# Eighteen Questions for a Minibinder on a WG Repeat-Containing Protein

Target, WG repeat-containing protein from *Psychrobacter pygoscelis* (possibly one domain of it): MVDLSAYDEIRPVSEELLAAKRDGKWGYLNTKGEEAIDFKYDEAKKFIFSGKARVGITDNSNDYRSFIMNKEGEEVDWQPSD

Binder, starting design, a minibinder of 73 residues: SSDDEVDEDDVDMVLEMIQYTKKASARSRRRARRLSRRTRRLLKAGSPEALARAVRIFKRLDALLERVLAGNQ

Predicted complex (target, then binder):
């Protein structure tokens, strides 16, 4: 059972993961309420069937970036640099 | 159990991935655009039958992405 009082916002479960917001940052929990993907994103969408989700983060240069990651929290290499 | 539900954000994500990856052939990009248009049209229609078909067409789009990223297009 997930303790909802610890989170600012929680999205519905999709693909066995749920996006949750804590201290202004998004991450993902598993269905046991355990942290599955670190809380460091400014935006986090649900996972689709193939285990991909769009996330967004502001880097150290204050540039916002959006990218696709897998259920392991790894960026999917799908976009050419520049 | 899994929920088989699709919205326009899902279609946008997968289409963008196929359109902008350097791994995709022109044929795969054209097929992705066609599948995306069909999925969006069915989502707009909104009947239970149309939504069920939208999920099936989207799964084809999602499978195409997987083949493109794996180099099997």
């Amino acid at each position: 059972m997930v303790d909802l009082s610890a989170y600012d916002e929680i999205r519905p479960v999709s693909e066995e993961l749920l996006a949750a917001k804590r201290d202004g940052k998004w991450g993902y929990l598993n269905t046991k309420g355990e942290e599955a993907i670190d809380f460091k994103y400014d935006e986090a969408k649900k996972f689709i069937f193939s285990g991909k989700a769009r996330v967004g983060i502001t880097d150290n240069s204050n540039d916002y970036r959006s990218f696709i990651m897998n259920k392991e929290g790894e960026e999917v290499d799908w976009q050419p640099s520049d | 159990s899994s929920d088989d539900e699709v919205d326009e954000d899902d279609v946008d994500m997968v289409l963008e991935m196929i359109q902008y990856t350097k791994k995709a052939s022109a044929r795969s990009r054209r097929r992705a655009r066609r599948l995306s248009r069909r999925t969006r049209r069915l989502l707009k229609a909104g009947s239970p039958e149309a939504l069920a078909r939208a999920v099936r067409i989207f799964k084809r789009l999602d499978a195409l992405l997987e083949r493109v990223l794996a180099g099997n297009q």

The site on the target combines positive charge with exposed greasy surface. Lys45, Lys46, Lys52 and Arg54 supply the charge; Ile48, Phe49, Ile68, Val76, Trp78 and Pro80 supply most of the greasy surface. Ser50, Gln79 and Ser81 add polar groups, and Glu15 and Asp77 are acidic spots. Lys45, Ala53, Arg54 and Ile68 sit in strands, and the rest of the site is loop.

The starting binder meets this surface with helix 1, helix 3 and the loops beside helix 1. Its Asp7 and Asp10 form salt bridges with the target's Lys46, Glu16 pairs with Arg54, and Glu66 pairs with Lys52. Asp62 hydrogen-bonds to Ser50. Met13, Met17 and Leu69 lie against greasier parts of the site, and Phe58 and Lys59 rest on Phe49.

Nobody has made or tested any of these proteins: the structures are computed, and so is every effect on binding. Each variant below is compared with the working design, meaning the best one so far.

## 1. What happens when Asp10 becomes arginine?

The replacement is D10R, in helix 1. In the working design, Asp10 forms a salt bridge with the target's Lys46 and lies against Ile48.

Prediction: D10R is predicted to weaken binding, so Asp10 stays. The model finds no dependable placement for the variant. A likely reason is charge: arginine brings a positive group towards a lysine that aspartate had been attracting.

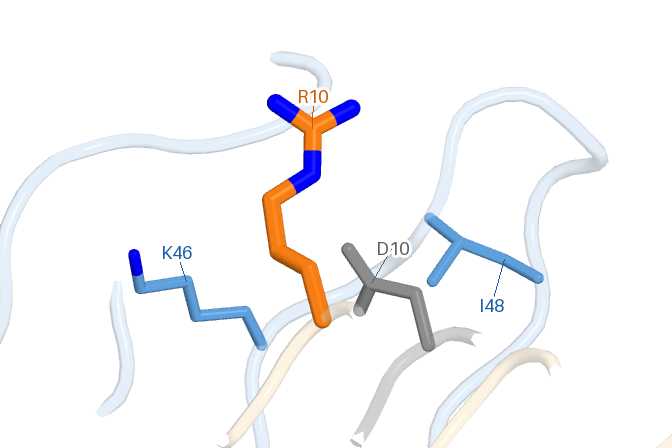
Close-up of D10R with the target's Lys46 and Ile48; the old side chain is gray, the new one orange and the target's residues blue. These views use one predicted model apiece and draw its polar contacts as dashes; the discussion ignores those that don't recur across predictions.

## 2. Can helix 1 and helix 3 each give up an acid?

Two replacements come together, E16M and E66K. Glu16, in helix 1, forms a salt bridge with the target's Arg54 and touches Trp78. Glu66, in helix 3, pairs with Lys52 and rests on Ser50.

Prediction: the pair is a poorer predicted binder, and the working design is unchanged. No reliable pose emerges. Both replacements remove a negative charge that faces a positive target residue, and E66K also puts lysine near lysine. That probably hurts, but the two effects cannot be separated here.

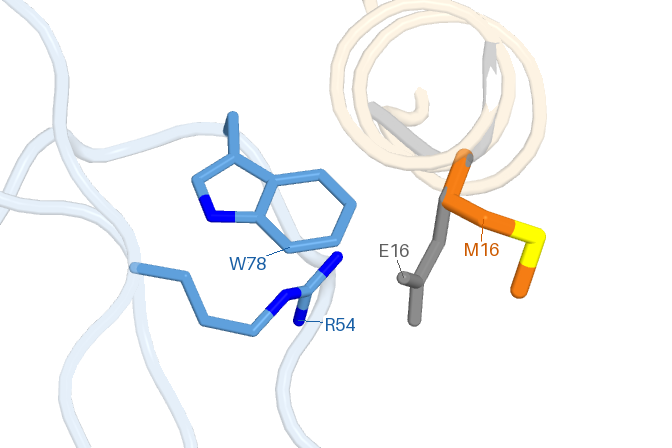
Close-up of E16M with the target's Arg54 and Trp78, the variant laid onto the earlier design's pose.

## 3. What if Tyr20 becomes a small acid?

The replacement is Y20D, near the end of helix 1. Tyr20 lies against the target's Trp78, an aromatic side chain on an aromatic side chain.

Prediction: Y20D is predicted to strengthen binding and is carried forward. Asp20 still touches Trp78, and it gains a salt bridge with Arg54 while its backbone hydrogen-bonds to Ser81. Nearby, Val14 now reaches Ile48, the backbone of Met17 hydrogen-bonds to Trp78, and the side chain of Thr21 bonds to the backbone of Gln79. Asp10 loses its contact with Ile48, and Met13 loses Ala53 and Arg54. Since this is a single replacement, the gain belongs to it, and the new charge pairing with Arg54 is the likeliest contributor.

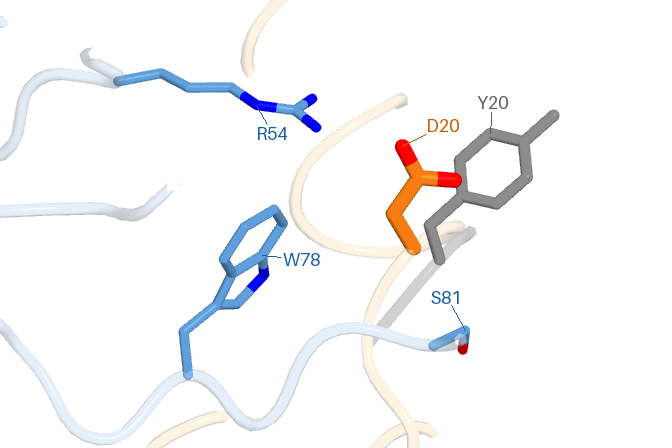
Close-up of Y20D with the target's Arg54, Trp78 and Ser81, the old binder laid onto the new pose.

## 4. How do three small changes among the acids fare?

The variant combines D9E, D10S and E66D. Asp9, in helix 1, has no steady contact with the target. Asp10 holds its salt bridge with Lys46. Glu66 pairs with Lys52 and also touches and hydrogen-bonds to Ser50.

Prediction: this variant is expected to enhance affinity, and all three replacements join the working design. Glu9 now forms a salt bridge with Lys46, while Ser10 keeps a hydrogen bond to the same lysine. Asp66 retains the salt bridge with Lys52 but gives up Ser50, and Asp4 loses Phe49. Negative charge near Lys46 seems to have moved from position 10 to position 9 rather than disappeared, though the trial does not show which replacement matters most.

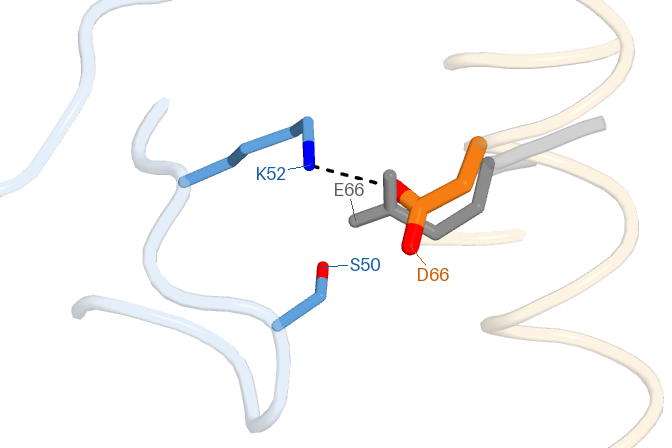
Close-up of E66D with the target's Ser50 and Lys52.

## 5. Does a histidine at position 5 matter?

The replacement is E5H, in the loop before helix 1. Glu5 has no steady contact with the target.

Prediction: E5H is predicted to be harmless, neither helping nor hurting noticeably, and the working design keeps Glu5. His5 makes only a faint contact with Phe49. With so little touching the target before or after, a near-zero effect is unsurprising.

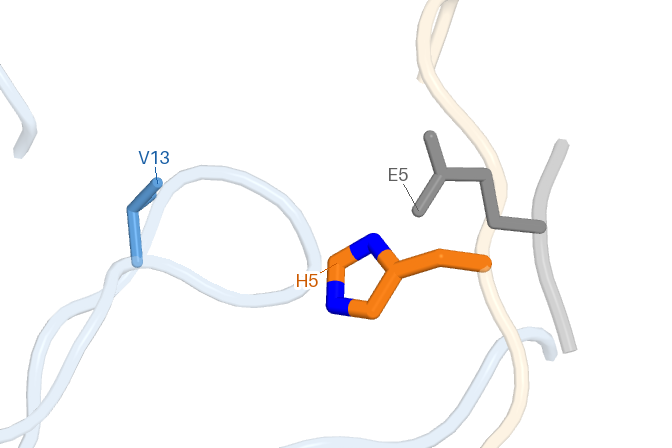
Close-up of E5H with the target's Val13.

## 6. Can the edge of helix 3 take a phenylalanine?

Three replacements arrive together: D3Y, E16Q and L69F. Asp3, in the first loop, has no steady contact. Glu16 forms a salt bridge with the target's Arg54. Leu69, in helix 3, lies against Lys52 and Trp78.

Prediction: the variant is predicted to weaken binding severely, and none of it is kept. The model gives no trustworthy pose, so there are no new contacts to read. Glutamine is neutral and cannot replace glutamate's salt bridge, which may contribute; the shares of D3Y and L69F remain unknown.

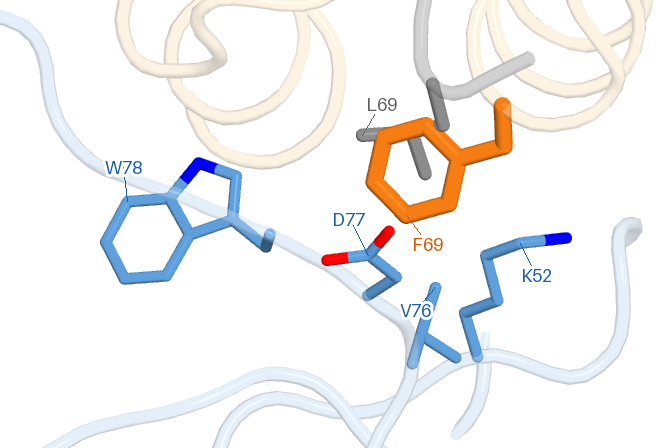
Close-up of L69F with the target's Lys52, Val76, Asp77 and Trp78.

## 7. What do Lys22 and Asp62 contribute?

The variant carries K22L and D62S. Lys22, in the loop after helix 1, shares a backbone-to-backbone hydrogen bond with the target's Gln79 and touches Pro80 and Ser81. Asp62, in helix 3, lies on Phe49 and Ser50 and hydrogen-bonds to both the side chain and the backbone of Ser50.

Prediction: the combination is predicted to destabilize the complex, and the working design stands. Leu22 keeps the backbone bond and Ser81 but loses Pro80. Ser62 only grazes Phe49 and Ser50, with its hydrogen bonds gone. Serine's shorter side chain probably explains that loss, although K22L may share the blame.

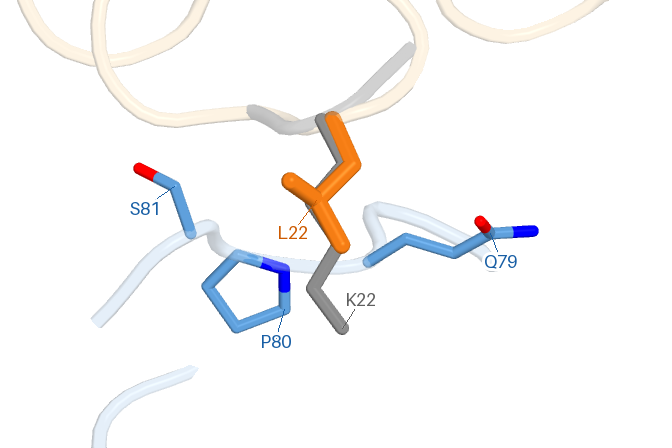
Close-up of K22L with the target's Gln79, Pro80 and Ser81.

## 8. What if larger side chains replace three acids and a leucine?

Four replacements are made: D3H, D20L, D62Y and L69Y. Asp3 has no steady contact. Asp20 forms a salt bridge with the target's Arg54, touches Trp78 and bonds through its backbone to Ser81. Asp62 makes its hydrogen bonds to Ser50, and Leu69 lies on Lys52 and Trp78.

Prediction: the variant is a far poorer predicted binder, and nothing is carried forward. Its pose is too uncertain to interpret. Losing the negative charge opposite Arg54 is a plausible cause, but four simultaneous changes prevent any firm assignment.

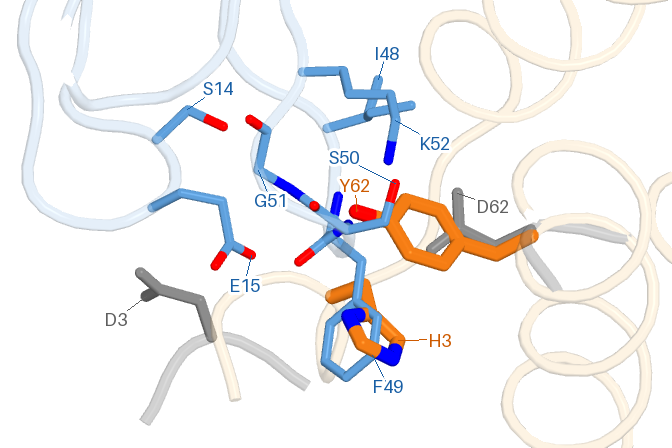
Close-up of D62Y and D3H with the target's Ser14, Glu15, Ile48, Phe49, Ser50, Gly51 and Lys52, the variant laid onto the earlier design's pose.

## 9. Does a shorter acid at 16 work alongside isoleucine at 69?

The variant holds D3K, E16D, L51Q and L69I. Asp3 and Leu51, the latter in helix 3, have no steady contact with the target. Glu16 pairs with Arg54, and Leu69 lies on Lys52 and Trp78.

Prediction: the variant is predicted to stabilize the complex, and all four replacements enter the working design. Ile69 touches Val76 as well as Lys52 and Trp78, and Met17 gains Arg54. Asp16 only brushes Arg54, while Lys3 and Gln51 touch nothing steadily. The added greasy contact at 69 may help, but the improvement belongs to the group.

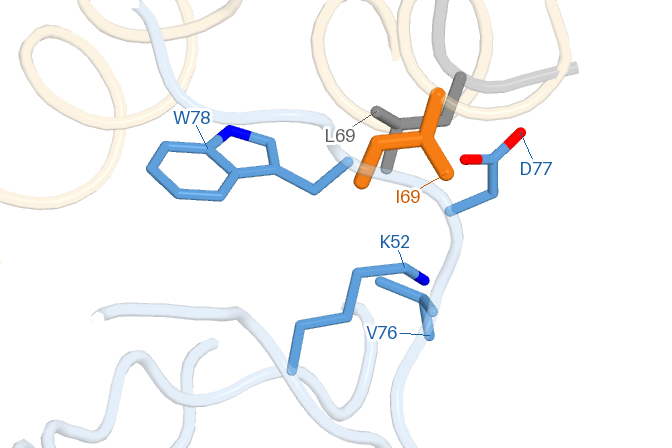
Close-up of L69I with the target's Lys52, Val76, Asp77 and Trp78.

## 10. Would a charged residue serve at position 69?

The replacement is I69K, in helix 3. Ile69 lies against the target's Lys52, Val76 and Trp78.

Prediction: I69K is expected to reduce affinity, so Ile69 remains. Lys69 keeps only Trp78. Elsewhere, Met13 gains Ala53 and Arg54 and Phe58 gains Ile48, but Ser10 loses its hydrogen bond to Lys46, Met13 loses Lys46 and Val14 loses Ile48. A likely reason is that lysine swaps a greasy side chain for a positive one close to the target's own Lys52.

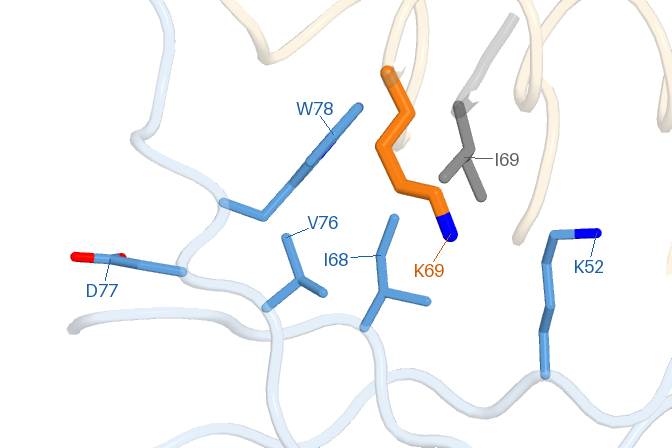
Close-up of I69K with the target's Lys52, Ile68, Val76, Asp77 and Trp78.

## 11. Can Met13 give way to a polar residue?

Three replacements are combined: E5H, M13N and A52R. Glu5 makes a faint contact with the target's Phe49. Met13, in helix 1, lies on Lys46. Ala52, in helix 3, has no steady contact.

Prediction: the variant is a better predicted binder, and all three replacements are carried forward. Asn13 now rests on Lys45, His5 still only grazes Phe49, and Arg52 touches nothing steadily. Lys3, already present, gains a salt bridge with Glu15 and a contact with Phe49; Asp20 also touches Arg54, while Ile69 loses Trp78. A polar asparagine plausibly suits a lysine-rich patch, but the trial does not isolate it.

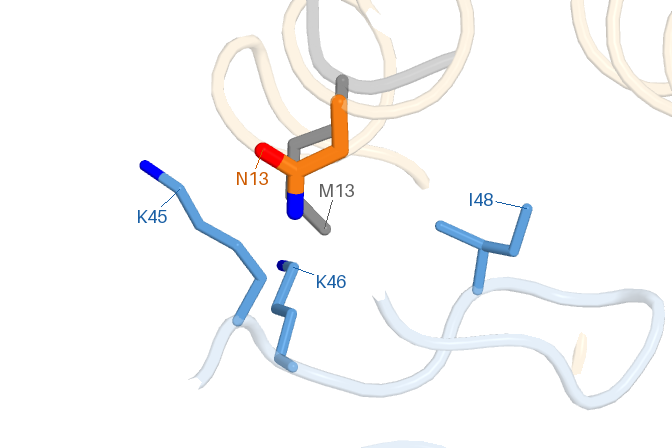
Close-up of M13N with the target's Lys45, Lys46 and Ile48.

## 12. Does a large aromatic ring improve position 10?

The variant pairs S1N with S10Y. Ser1, at the start of the chain, has no steady contact. Ser10 hydrogen-bonds to the target's Lys46.

Prediction: the pair is predicted to be harmful, and both serines stay. Tyr10 hydrogen-bonds to the target's Ser14 and lies against Lys46, Ile48 and Phe49, while Asn1 touches nothing steadily. The hydrogen bond to Lys46 is gone, yet position 10 has more partners than before. The contacts therefore do not explain the result.

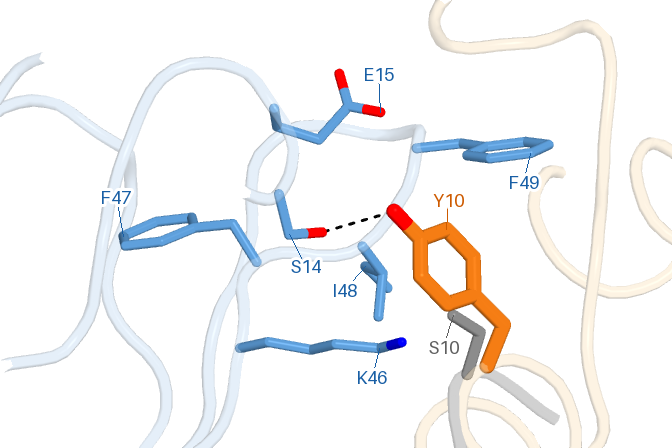
Close-up of S10Y with the target's Ser14, Glu15, Lys46, Phe47, Ile48 and Phe49.

## 13. What if Val14 is trimmed to alanine?

The replacements are V14A and R29K. Val14, in helix 1, lies on the target's Ile48. Arg29, in helix 2, only grazes Ser81.

Prediction: the variant is predicted to strengthen binding, and both replacements join the working design. Ala14 keeps just a faint touch on Ile48, and Lys29 grazes Ser81 as arginine did. The gains lie elsewhere: the side chain of Asn13 hydrogen-bonds to the backbone of Lys46, Asp16 forms a salt bridge with Arg54, and Asp62 regains Phe49. Met17 loses Ala53. The smaller alanine may let helix 1 settle differently, but this is only an inference.

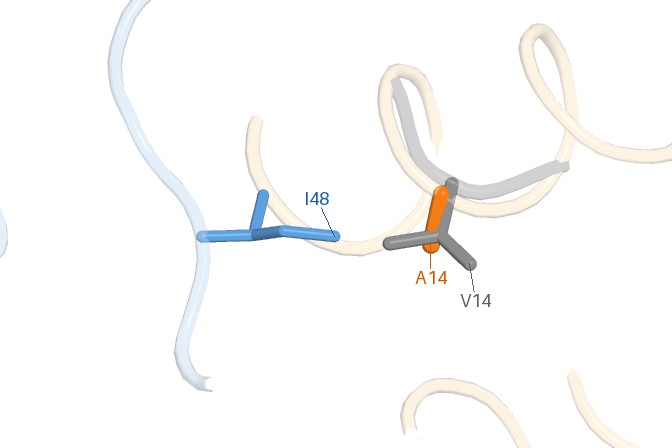
Close-up of V14A with the target's Ile48.

## 14. How much rests on Lys23 and its neighbors?

Four replacements are made: D7E, E9V, Q19R and K23I. Asp7, before helix 1, forms a salt bridge with the target's Lys46, and Glu9 lies on that same lysine. Gln19 grazes Ser81. Lys23, after helix 1, pairs with Asp77, hydrogen-bonds to its backbone and touches Trp78 and Gln79.

Prediction: binding is predicted to weaken greatly, and the working design is kept. Glu7 still pairs with Lys46, Val9 still touches it, and Arg19 still grazes Ser81. Ile23 keeps Trp78 and Gln79 but loses Asp77, as expected for an uncharged side chain. Salt bridges from Lys3 to Glu15 and from Asp16 to Arg54 vanish too, as does Ser10's bond to Lys46. The damage cannot be pinned on one replacement.

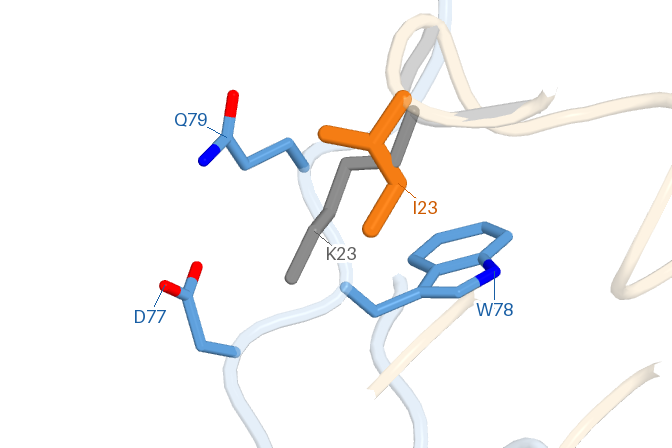
Close-up of K23I with the target's Asp77, Trp78 and Gln79.

## 15. Are isoleucine and leucine interchangeable at 69?

The replacement is I69L, in helix 3. Ile69 lies on the target's Lys52 and Val76.

Prediction: I69L is predicted to be harmless, with binding about the same, and Ile69 stays. Leu69 exchanges Val76 for Trp78 and keeps Lys52. Lys22 gains Ser81, whereas Met17 and Asp20 lose their contacts with Arg54 and the backbone of Thr21 loses its bond to Ser81. The two side chains are equally greasy and similar in size, which fits a small effect.

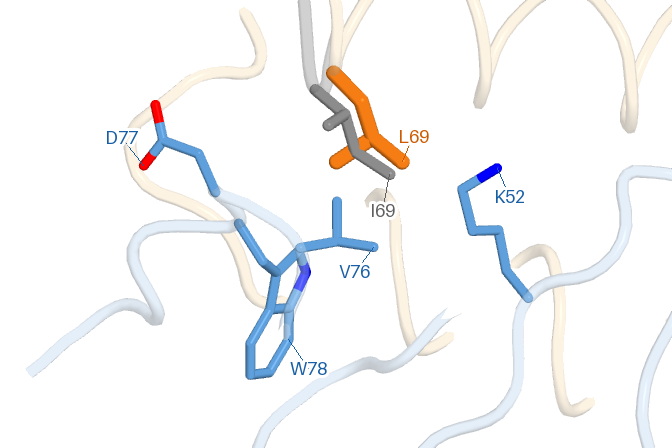
Close-up of I69L with the target's Lys52, Val76, Asp77 and Trp78.

## 16. Can four contact positions change at once?

The variant carries D7N, E9R, T21V and I69V. Asp7 forms a salt bridge with the target's Lys46, and Glu9 lies on it. Thr21, just after helix 1, touches Trp78; its side chain hydrogen-bonds to the backbone of Trp78 and Gln79, and its own backbone bonds to Ser81. Ile69 lies on Lys52 and Val76.

Prediction: the variant is expected to reduce affinity drastically, and no replacement is retained. The model offers no pose worth reading. D7N and E9R together strip negative charge from around Lys46 and add a positive one, a plausible cause, though T21V and I69V may also contribute.

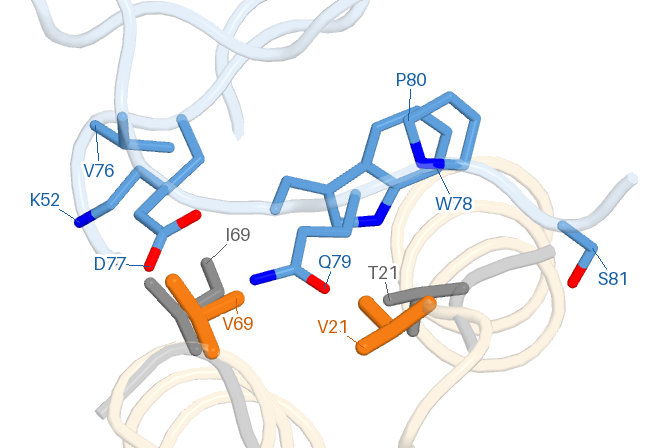
Close-up of I69V and T21V with the target's Lys52, Val76, Asp77, Trp78, Gln79, Pro80 and Ser81, the variant laid onto the earlier design's pose.

## 17. Can a tyrosine stand in for Asp62?

The replacements are S2N and D62Y. Ser2, in the first loop, grazes the target's Glu15 and Phe49. Asp62, in helix 3, touches Phe49 and Ser50 and hydrogen-bonds to the side chain and backbone of Ser50.

Prediction: the pair is predicted to destabilize the complex strongly, and Ser2 and Asp62 stay. Tyr62 still lies on Phe49 and Ser50, but without the hydrogen bonds, and Asn2 has no steady contact. Met17 gains Ala53 and the backbone of Asp20 gains a bond to Ser81. Against that, Lys3 loses Glu15, Asn13 loses the backbone of Lys46 and Phe58 loses Phe49. Losing Asp62's polar contacts is a likely part of the cause, with S2N not excluded.

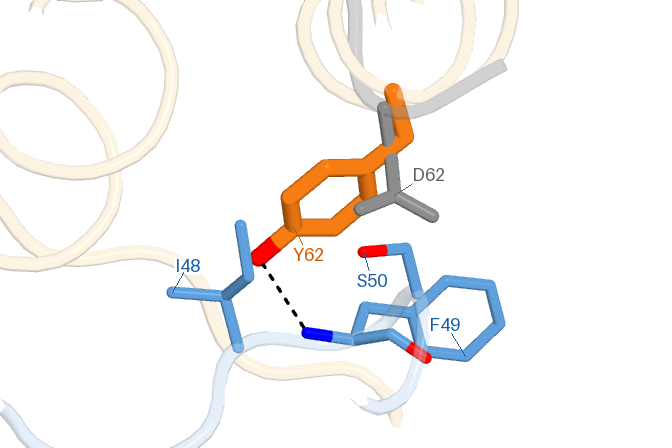
Close-up of D62Y with the target's Ile48, Phe49 and Ser50.

## 18. What if Asp7 becomes greasy?

The variant combines D7V and Q19F. Asp7 forms its salt bridge with the target's Lys46, and Gln19, in helix 1, grazes Ser81.

Prediction: this is a much poorer predicted binder, and the working design keeps both residues. Val7 has no steady contact, and Phe19 only grazes Ser81. The backbone of Val6 gains a bond to Lys46, Thr21 gains one to Trp78, and Asp62 touches Ile48. Lys3, however, loses both Glu15 and Phe49, and Asn13 loses the backbone of Lys46. Valine has no charge to offer Lys46, a probable factor, but Q19F is not ruled out.

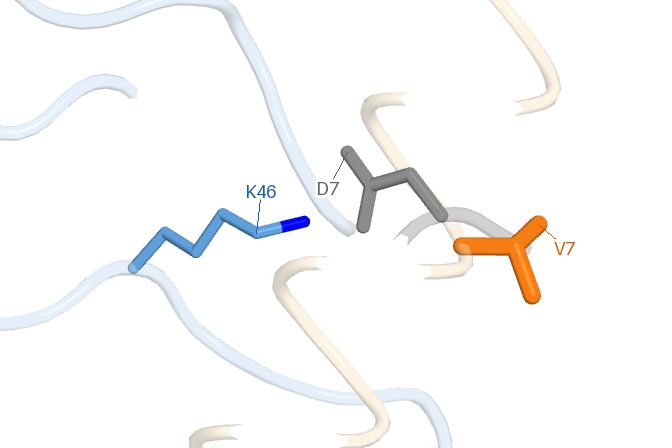
Close-up of D7V with the target's Lys46.

## Which design comes out ahead?

The best predicted binder is the working design set by V14A and R29K in question 13, and it is expected to bind far better than the starting design.

Final design: SSKDHVDEESVDNALDMIQDTKKASARSKRRARRLSRRTRRLLKAGSPEAQRRAVRIFKRLDALLDRVIAGNQ

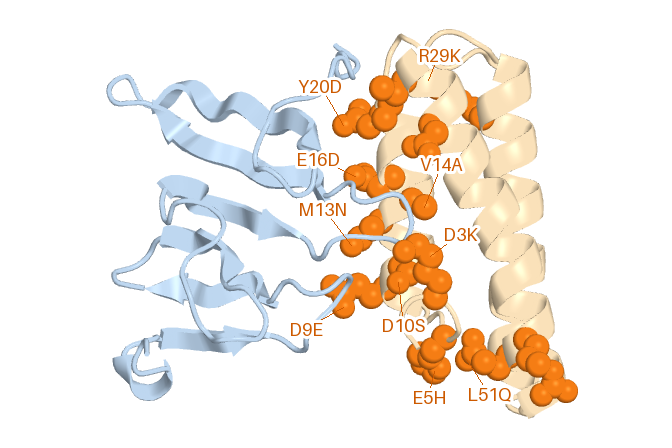
The whole final complex, with the target pale blue, the binder pale orange and the side chains that differ from the start shown as orange spheres.

## What does this target want from a binder?

The predictions favor acids opposite the target's positive patch. Asp7 and Glu9 serve Lys46, Asp16 and Asp20 serve Arg54, and Asp66 serves Lys52. The evidence is clearest at position 20, where aspartate beats tyrosine in a single replacement. At 7, 9, 16 and 66, variants that remove the charge all fare worse, but always in company. Keeping the charge is not sufficient either, since D7E appears in a failing group.

Position 10 favors a small polar residue beside Glu9. Arginine there is harmful on its own in the starting design, and tyrosine does poorly alongside S1N. Asp62 appears valuable for its hydrogen bonds to Ser50: serine and tyrosine both lose them, again in mixed variants.

Position 69 wants a medium-sized greasy side chain. Isoleucine and leucine are about equal, and lysine is worse. Phenylalanine, tyrosine and valine appear only in failing groups, so their own effects remain open.

After helix 1, Thr21 and Lys23 are best kept, the first for its bonds to the backbone of Trp78 and Gln79, the second for its pairing with Asp77; the evidence against changing them comes from mixed variants. Asn13, Ala14 and Lys3 arrive in successful groups, so they are reasonable choices rather than proven ones. Met17, Phe58 and Leu65 supply greasy contacts but are never varied.

What to avoid, then, is positive charge facing Lys46 or Lys52, the loss of acids near Arg54, and the assumption that a bigger side chain or more contacts must mean tighter predicted binding.